Side-chain edits to an antibody Fv against a Dyadobacter response regulator

The target, a response regulator from Dyadobacter or possibly one domain of it: MNEFLMRQVEIYLADDDEDDRLFLREAITSIIPGITIIEAMDGQDLVDLISRKNESRNLTLILVDMNMPRLNGLEAISIIKSKPELKNIPALMVSTSQDASLKKQAYQLGISTFITKPTTMDGYEDIARGIKICFVDQFIAGQDSSF

The starting Fv, with heavy (HC) and light (LC) chains each numbered sequentially: VH: EVQLQQSGPELVQPGASVKISCKTSGYDISYFSMHWVKQSHGKSLEWIGGIYPYNGKISYKQSFKDKATLTVDKSSSTAYMELNSLTSEDSAVYYCATIAYAYWGQGTLVTVSA VL: DILLTQSPAILSVSPGERVSFSCRASQSVSRYLHWFQQRINGSPRLLIEYADSLQSGIPSRFSGSGSGTDFTLTINSVESEDIADYYCQQRKSEPETFGSGTKLEIK

Modelled complex:
């Protein structure tokens, strides 16, 4: 049951930094084994990939870095949140910046959470645990159907 | 509501310079790229370059590197493009565009009189 | 530079007809191909991004398709307000480039 339901969970992970993307992927797979991670190399790649997602009833989450080439995280979120079919997908922004103005702009565009990018693997695992508790565990519990 | 308001038309002589403004409202200019586009009379659109205020990067099409200078003044929420050493080939409408080209200014006509 | 070739230069159709605009790239742009409408005396207006994603507020009679080098914009049933020039744009690599445009006329 849980293994089957975990395959219905997908995370779109957008970060142009290969090391940061690797650390996030490893933390997520360690803490939330069995879910699908769809990696994007920049904001354009993210928008392209998520615009073609299946209409399945999967739990979909977006984890997006602010600083990406060509199309940054805010620009990508602005496009995604402008689409009726995509706007309700929870988006979490990760940034090395603690700029209050950036955070305000991100929430105005409709992100769910703003996360300061950690400098340790323990910090990345904390992000993964937050995702598990706030989204994945709730999805699994919500699938407890009555006959 | 996002709006981009460009400065008015310019009539200038060959060899002069012009600075076009693009005043923004309804969003924070600091976190979104601004692109500039040229449209010569009866012709297609030509990308001039983009300025990315969040990291300070500026990119130009090669043919515009010595022609155009892009800047942003965050305190006034205004982007600028300066064109130098004007010739009749620079006569065109110039547009600013932002938020992945979802919003455009109204255009600025530049006429270089021979 | 990636050259975008639009054809034909002019489309002349009757109201209610289905019309298709072609855009061909000189090399693959993946799906980073976008479509704009420009009415007389107006600024360009984004219609479709990433080959087939309809911009908010654009009528559903507009659609896009394609990937790689060959792309199509379609208006399922042309209306008089659709009289405009139509441009494709690639953002795969810098410099970003636009096609030469196709003018839509109503007979």
């Amino acid at each position: 049951m849980n293994e089957f339901l975990m395959r219905q969970v997908e995370i779109y992970l957008a970060d142009d930094d290969e090391d940061d993307r690797l650390f996030l992927r490893e933390a997520i797979t360690s803490i939330i084994p069995g879910i699908t991670i769809i990696e994007a190399m920049d904001g354009q790649d993210l928008v392209d990939l998520i615009s073609r997602k299946n209409e399945s009833r999967n739990l979909t989450l977006i984890l997006v870095d602010m600083n990406m080439p060509r199309l940054n995280g805010l620009e990508a979120i602005s496009i995604i949140k402008s689409k009726p079919e995509l706007k309700n997908i929870p988006a979490l922004m990760v940034s090395t910046s603690q700029d209050a103005s950036l955070k305000k702009q991100a929430y105005q565009l409709g992100i769910s959470t703003f996360i300061t990018k950690p400098t340790t693997m323990d910090g990345y695992e904390d992000i993964a645990r937050g995702i598990k508790i706030c989204f994945v565990d709730q999805f699994i519990a919500g699938q407890d159907s009555s006959f | 509501e996002v709006q981009l308001q460009q400065s008015g038309p310019e009539l200038v002589q060959p060899g002069a310079s012009v600075k076009i403004s693009c005043k923004t409202s309804g969003y924070d200019i600091s976190y979104f790229s601004m692109h500039w586009v040229k449209q010569s009379h009866g012709k297609s659109l030509e990308w001039i370059g983009g300025i990315y205020p969040y990291n300070g990067k500026i990119s130009y099409k090669q043919s515009f590197k010595d022609k155009a200078t892009l800047t942003v003044d965050k305190s006034s929420s205004t982007a600028y493009m300066e064109l130098n050493s004007l010739t009749s080939e620079d006569s065109a409408v110039y547009y600013c565009a932002t938020i992945a080209y979802a919003y455009w200014g109204q255009g600025t006509l530049v006429t270089v009189s021979a | 530079d990636i050259l975008l070739t639009q054809s034909p230069a002019i489309l002349s159709v009757s109201p209610g007809e289905r019309v298709s605009f072609s855009c061909r790239a000189s090399q693959s742009v993946s799906r980073y191909l976008h479509w704009f409408q420009q009415r007389i005396n107006g600024s360009p207006r984004l219609l479709i991004e990433y080959a087939d994603s309809l911009q908010s507020g654009i009528p559903s009679r507009f659609s896009g398709s394609g990937s790689g080098t060959d792309f199509t914009l379609t208006i399922n049933s042309v209306e008089s307000e659709d009289i405009a020039d139509y441009y494709c744009q690639q953002r795969k690599s810098e410099p970003e480039t636009f096609g030469s445009g196709t003018k839509l006329e109503i007979k």

All structures and outcomes here are computed predictions, not experimental measurements.

Mutant 1. Next to the parent, here the starting Fv, LC Glu49Arg/Leu54Val is predicted to bind about equally well. Framework residue LC Glu49 gives up its salt bridge to target Lys83, and the arginine rests against target Ile79. LC Val54 gains a backbone hydrogen bond to the same lysine, which may offset the loss. Neither edit is kept.

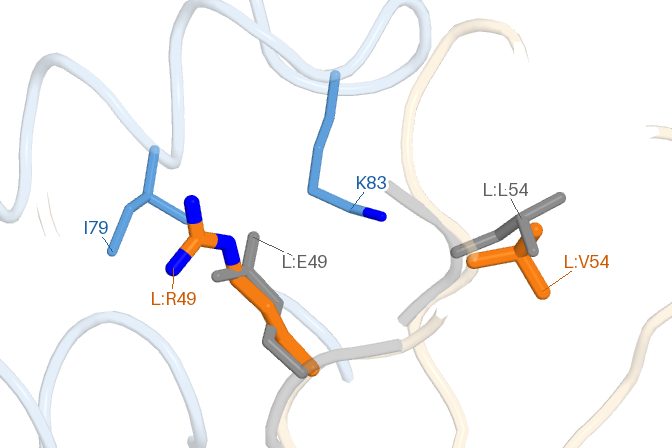
LC Glu49Arg/Leu54Val beside target Ile79 and Lys83, with old side chains gray, new ones orange and target residues blue. Throughout, dashed lines are the polar contacts of just the one model drawn; only those that persist from model to model count as bonds in the text.

Mutant 2. The predicted grip of HC Tyr31Phe/Ala100Val tightens greatly. Without its hydroxyl, the HC 31 ring loses hydrogen bonds to target Asp99 and the Leu102 backbone, but stays against Met66, Leu74, Ser101 and Leu102 and adds Gln105. In CDR-H3, alanine meets only target Ile79, whereas valine also reaches Leu71 and Glu75. Fuller nonpolar packing probably explains the gain, though neither edit is tested alone. Both carry forward.

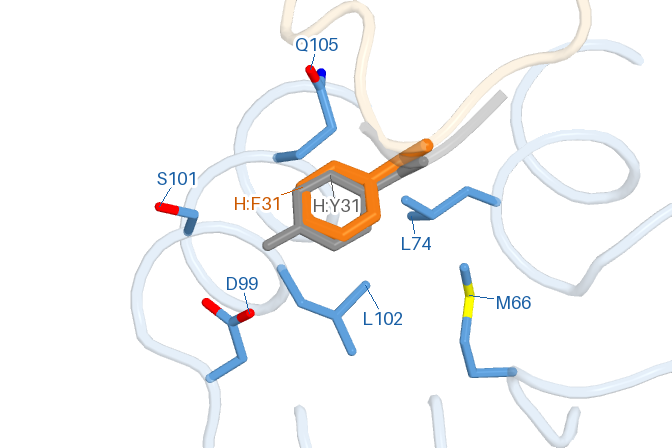
HC Tyr31Phe among target Met66, Leu74, Asp99, Ser101, Leu102 and Gln105.

Mutant 3. HC Val100Gly/LC Arg31Lys is computed to bind far less strongly than the parent, and is dropped. No reliable bound arrangement emerges, so only the old contacts offer clues. Glycine removes the side chain that covers target Leu71, Glu75 and Ile79. Lysine keeps the charge of LC Arg31 but may not reproduce its salt bridge to target Asp48.

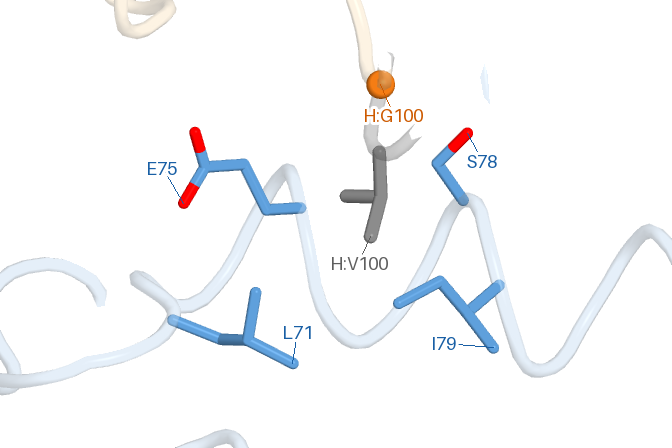
HC Val100Gly with target Leu71, Glu75, Ser78 and Ile79.

Mutant 4. Compared with the parent, HC Tyr54Thr/Val100Thr is predicted to bind far worse. HC Tyr54 has no consistent contact in this parent, and its replacement only grazes target Met66 and Asn72. HC Thr100 retains target Glu75 and Ile79 but loses Leu71. Threonine resembles valine in shape, so its hydroxyl may be a poor match for this largely nonpolar patch. The parent stands.

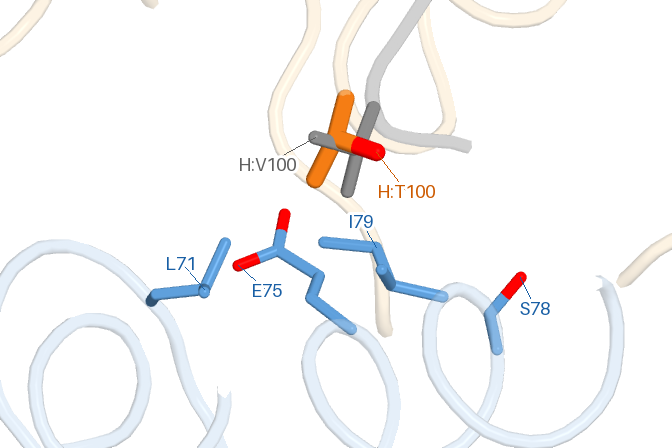
HC Val100Thr with target Leu71, Glu75, Ser78 and Ile79.

Mutant 5. The modelled grip of HC Phe31Ala/LC Ser56Val loosens sharply, and the Fv cannot be placed with confidence. Alanine is presumably too small to replace a ring spanning target Met66, Leu74 and Leu102. The valine may also disturb the way LC Ser56 lies against target Pro84 and pairs backbones with Ser82. Both edits are discarded.

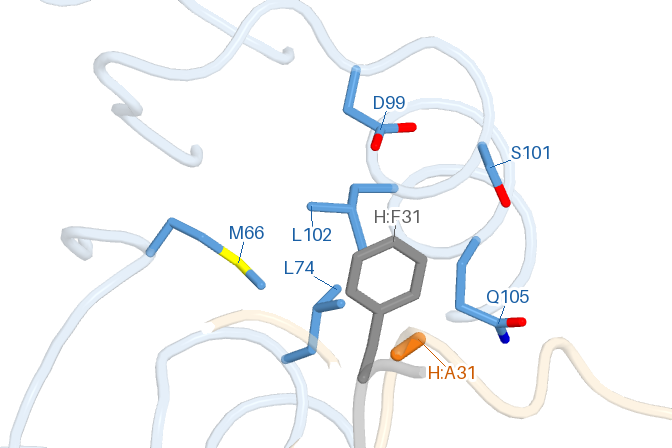
HC Phe31Ala near target Met66, Leu74, Leu102 and Gln105.

Mutant 6. LC Arg91Thr is expected to bind much less strongly than the parent, and is not kept. The arginine hydrogen-bonds to target Gln44 through its backbone, which threonine could also do, so this contact does not explain the loss. The mutant's position on the target is uncertain; perhaps the arginine supports the shape of CDR-L3.

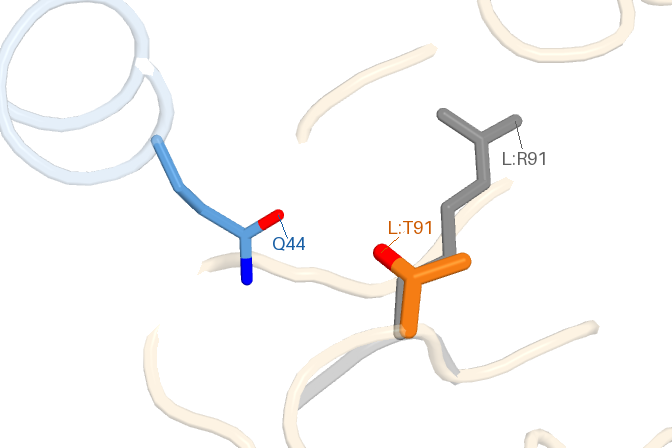
LC Arg91Thr, overlaid on the parent complex, beside target Gln44.

Mutant 7. Next to the parent, HC Ser33Ala/Tyr52Ala is predicted to bind better. HC Ala33 keeps the backbone hydrogen bond to target Glu75 and gives up the one from the serine hydroxyl. HC 52 has no lasting target contact before or after. The hydroxyl appears dispensable, but the contacts leave the gain unexplained. This mutant becomes the parent.

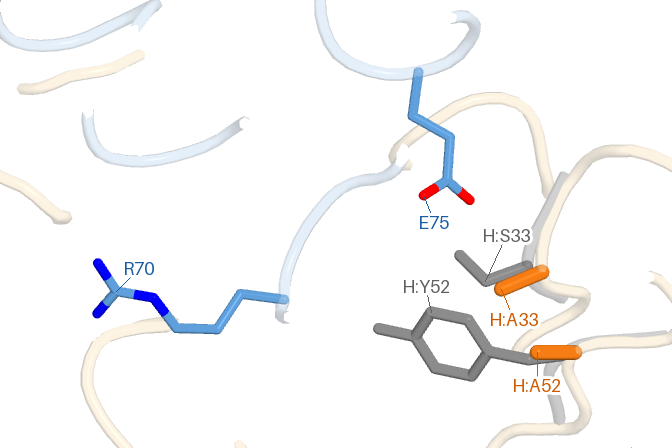
HC Ser33Ala/Tyr52Ala with target Arg70 and Glu75.

Mutant 8. The computed grip of HC Tyr54Trp neither tightens nor loosens appreciably. Either ring lies against target Asn72, and the larger indole finds no additional partner. Tyrosine stays.

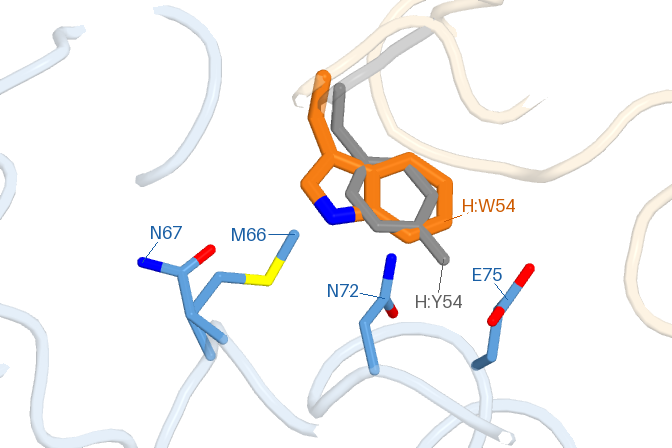
HC Tyr54Trp with target Met66, Asn67, Asn72 and Glu75.

Mutant 9. LC Tyr32Phe/Glu49Arg is predicted to bind less strongly than the parent. LC Phe32 preserves the packing against target Gln44 and Asp48, but LC Arg49 again forfeits the salt bridge to target Lys83. LC Ser53 and Gln55 also lose that lysine, and LC Ser56 loses its backbone bond to target Ser82. Charge reversal is the likelier cause, although mutant 1 tolerates it, perhaps through its added backbone bond. Neither edit is retained.

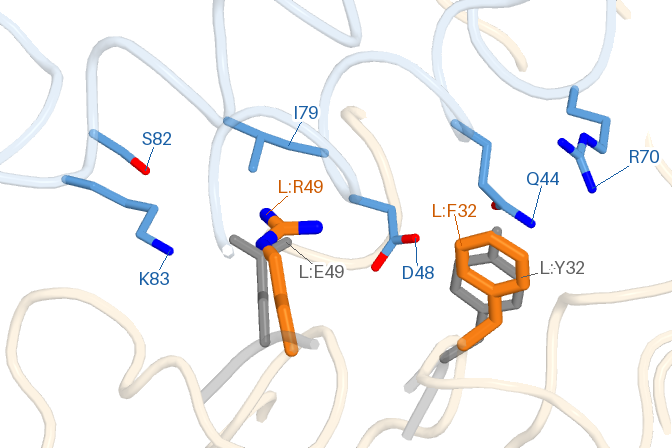
LC Tyr32Phe/Glu49Arg near target Gln44, Asp48, Ile79, Ser82 and Lys83.

Mutant 10. Against the parent, LC Tyr50Phe binds better in the model, and is carried forward. The ring keeps target Val47 and trades Ile79 for Gln44 and Asp48. Nearby, LC Arg31 gains packing against target Asp48 and LC Ser53 now hydrogen-bonds to target Lys83, while LC Ser56 loses its backbone bond to target Ser82. Removing the hydroxyl may let the ring settle more comfortably on this helix.

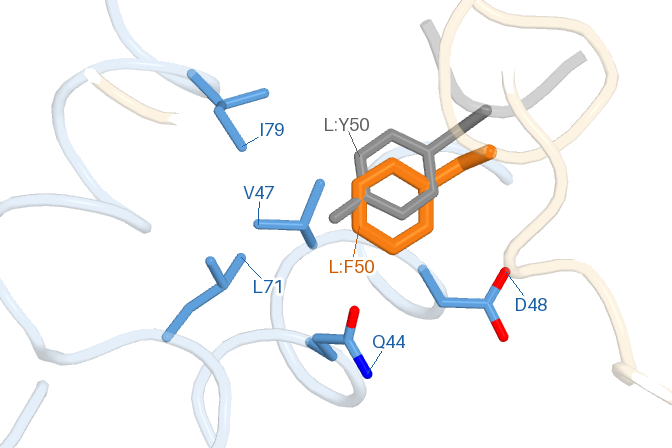
LC Tyr50Phe with target Gln44, Val47, Asp48, Leu71 and Ile79.

Mutant 11. The predicted grip of LC Arg31Tyr/Ser53Lys tightens. LC Tyr31 loses the salt bridge to target Asp48 but lies against Arg52 without opposing its charge. LC Lys53 exchanges a hydrogen bond to target Lys83 for packing against Ser51 and Lys83, a hydrogen bond to the Ser51 backbone and a salt bridge to Glu85. HC Tyr54 also gains a hydrogen bond to target Glu75. Together these gains seem to outweigh the new lysine's closeness to positively charged target Arg52. Both edits are kept.

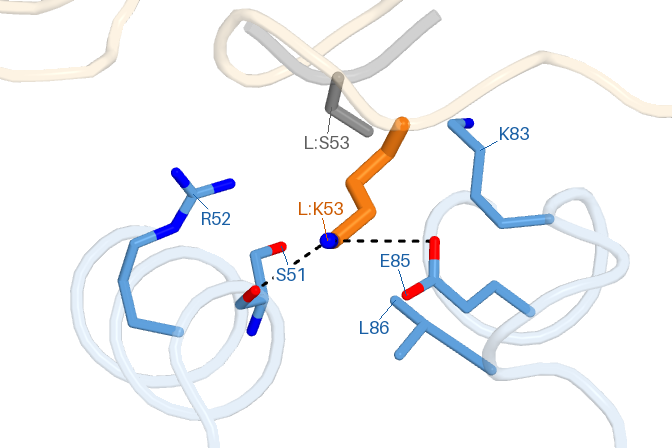
LC Ser53Lys with target Ser51, Arg52, Lys83, Glu85 and Leu86.

Mutant 12. HC Asp28Gly is computed to bind less strongly than the parent. Its backbone hydrogen bond to target Gln105 survives, so the contacts give no reason for the decline. Glycine may make CDR-H1 more flexible and costlier to order. Aspartate stays.

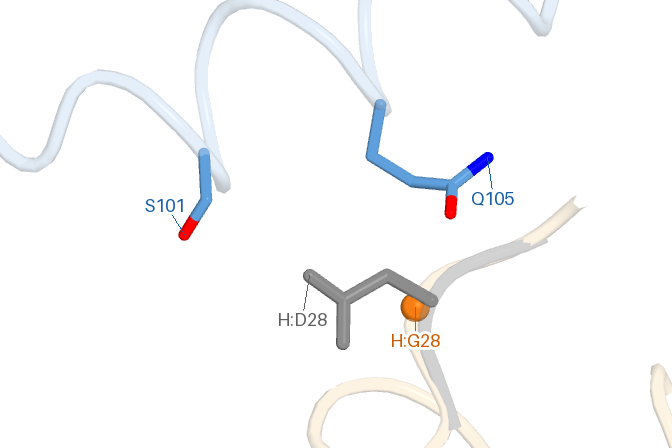
HC Asp28Gly with target Ser101 and Gln105.

Mutant 13. Next to the parent, HC Phe32Lys/LC Leu54Tyr is predicted to bind far worse, with no dependable model of the complex. HC Phe32 lies against target Leu74, Glu75, Gln105 and Leu109, and burying a charge near those leucines would probably be costly. LC Leu54 only brushes target Ser82, Lys83 and Pro84, though a bulkier tyrosine could also interfere. The parent is unchanged.

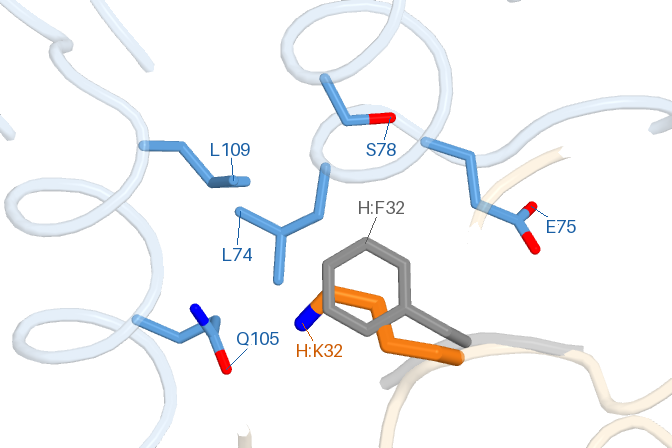
HC Phe32Lys, overlaid on the parent complex, with target Leu74, Glu75, Ser78, Gln105 and Leu109.

Mutant 14. The modelled grip of HC Val100Leu/LC Lys53Phe loosens greatly, leaving the binding geometry uncertain. Leucine may fit poorly where valine meets target Leu71, Glu75 and Ile79, and phenylalanine cannot form the lysine's polar bonds to target Glu85 and Ser51. Either edit could be responsible, and both are dropped.

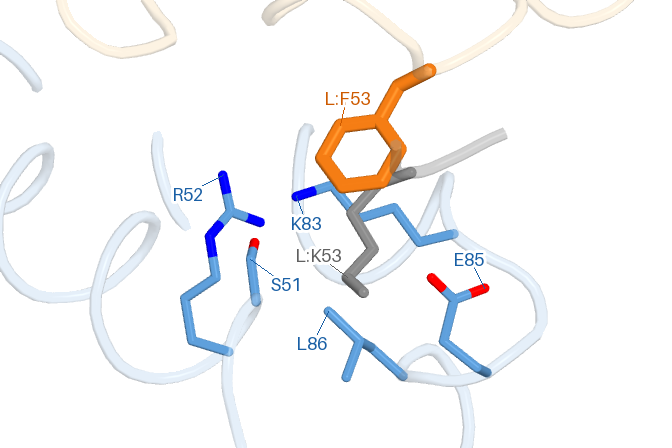
LC Lys53Phe with target Ser51, Arg52, Lys83, Glu85 and Leu86.

The best design is mutant 11, predicted to bind far better than the starting Fv, with a confidently modelled interface. It carries HC Tyr31Phe/Ser33Ala/Tyr52Ala/Ala100Val and LC Arg31Tyr/Tyr50Phe/Ser53Lys.

Its sequence: VH: EVQLQQSGPELVQPGASVKISCKTSGYDISFFAMHWVKQSHGKSLEWIGGIAPYNGKISYKQSFKDKATLTVDKSSSTAYMELNSLTSEDSAVYYCATIVYAYWGQGTLVTVSA VL: DILLTQSPAILSVSPGERVSFSCRASQSVSYYLHWFQQRINGSPRLLIEFADKLQSGIPSRFSGSGSGTDFTLTINSVESEDIADYYCQQRKSEPETFGSGTKLEIK

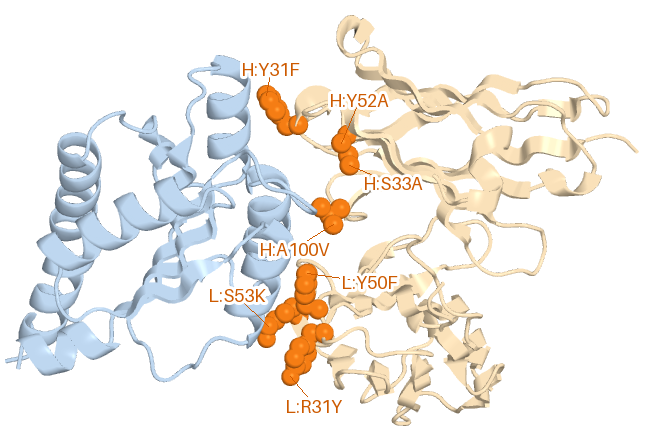
The final complex, with the target pale blue, the binder pale orange and side chains that differ from the start as orange spheres.

The predictions favor a nonpolar heavy-chain core: phenylalanines at HC 31 and 32 over target Met66, Leu74, Leu102 and Leu109, and valine at HC 100 against target Leu71 and Ile79. Alanine suffices at HC 33, whose backbone holds target Glu75. On the light chain, they favor phenylalanine at LC 50 against target Val47, with complementary charges nearby: LC Glu49 for target Lys83 and LC Lys53 for target Glu85, alongside a neutral ring at LC 31 facing target Arg52.

They disfavor HC Asp28Gly and LC Arg91Thr, even though both positions bond to the target through the backbone. With less certainty, because the edits come in pairs, they also disfavor removing the HC 31 ring, charging HC 32, reversing the charge at LC 49, and making HC 100 smaller, larger or more polar than valine.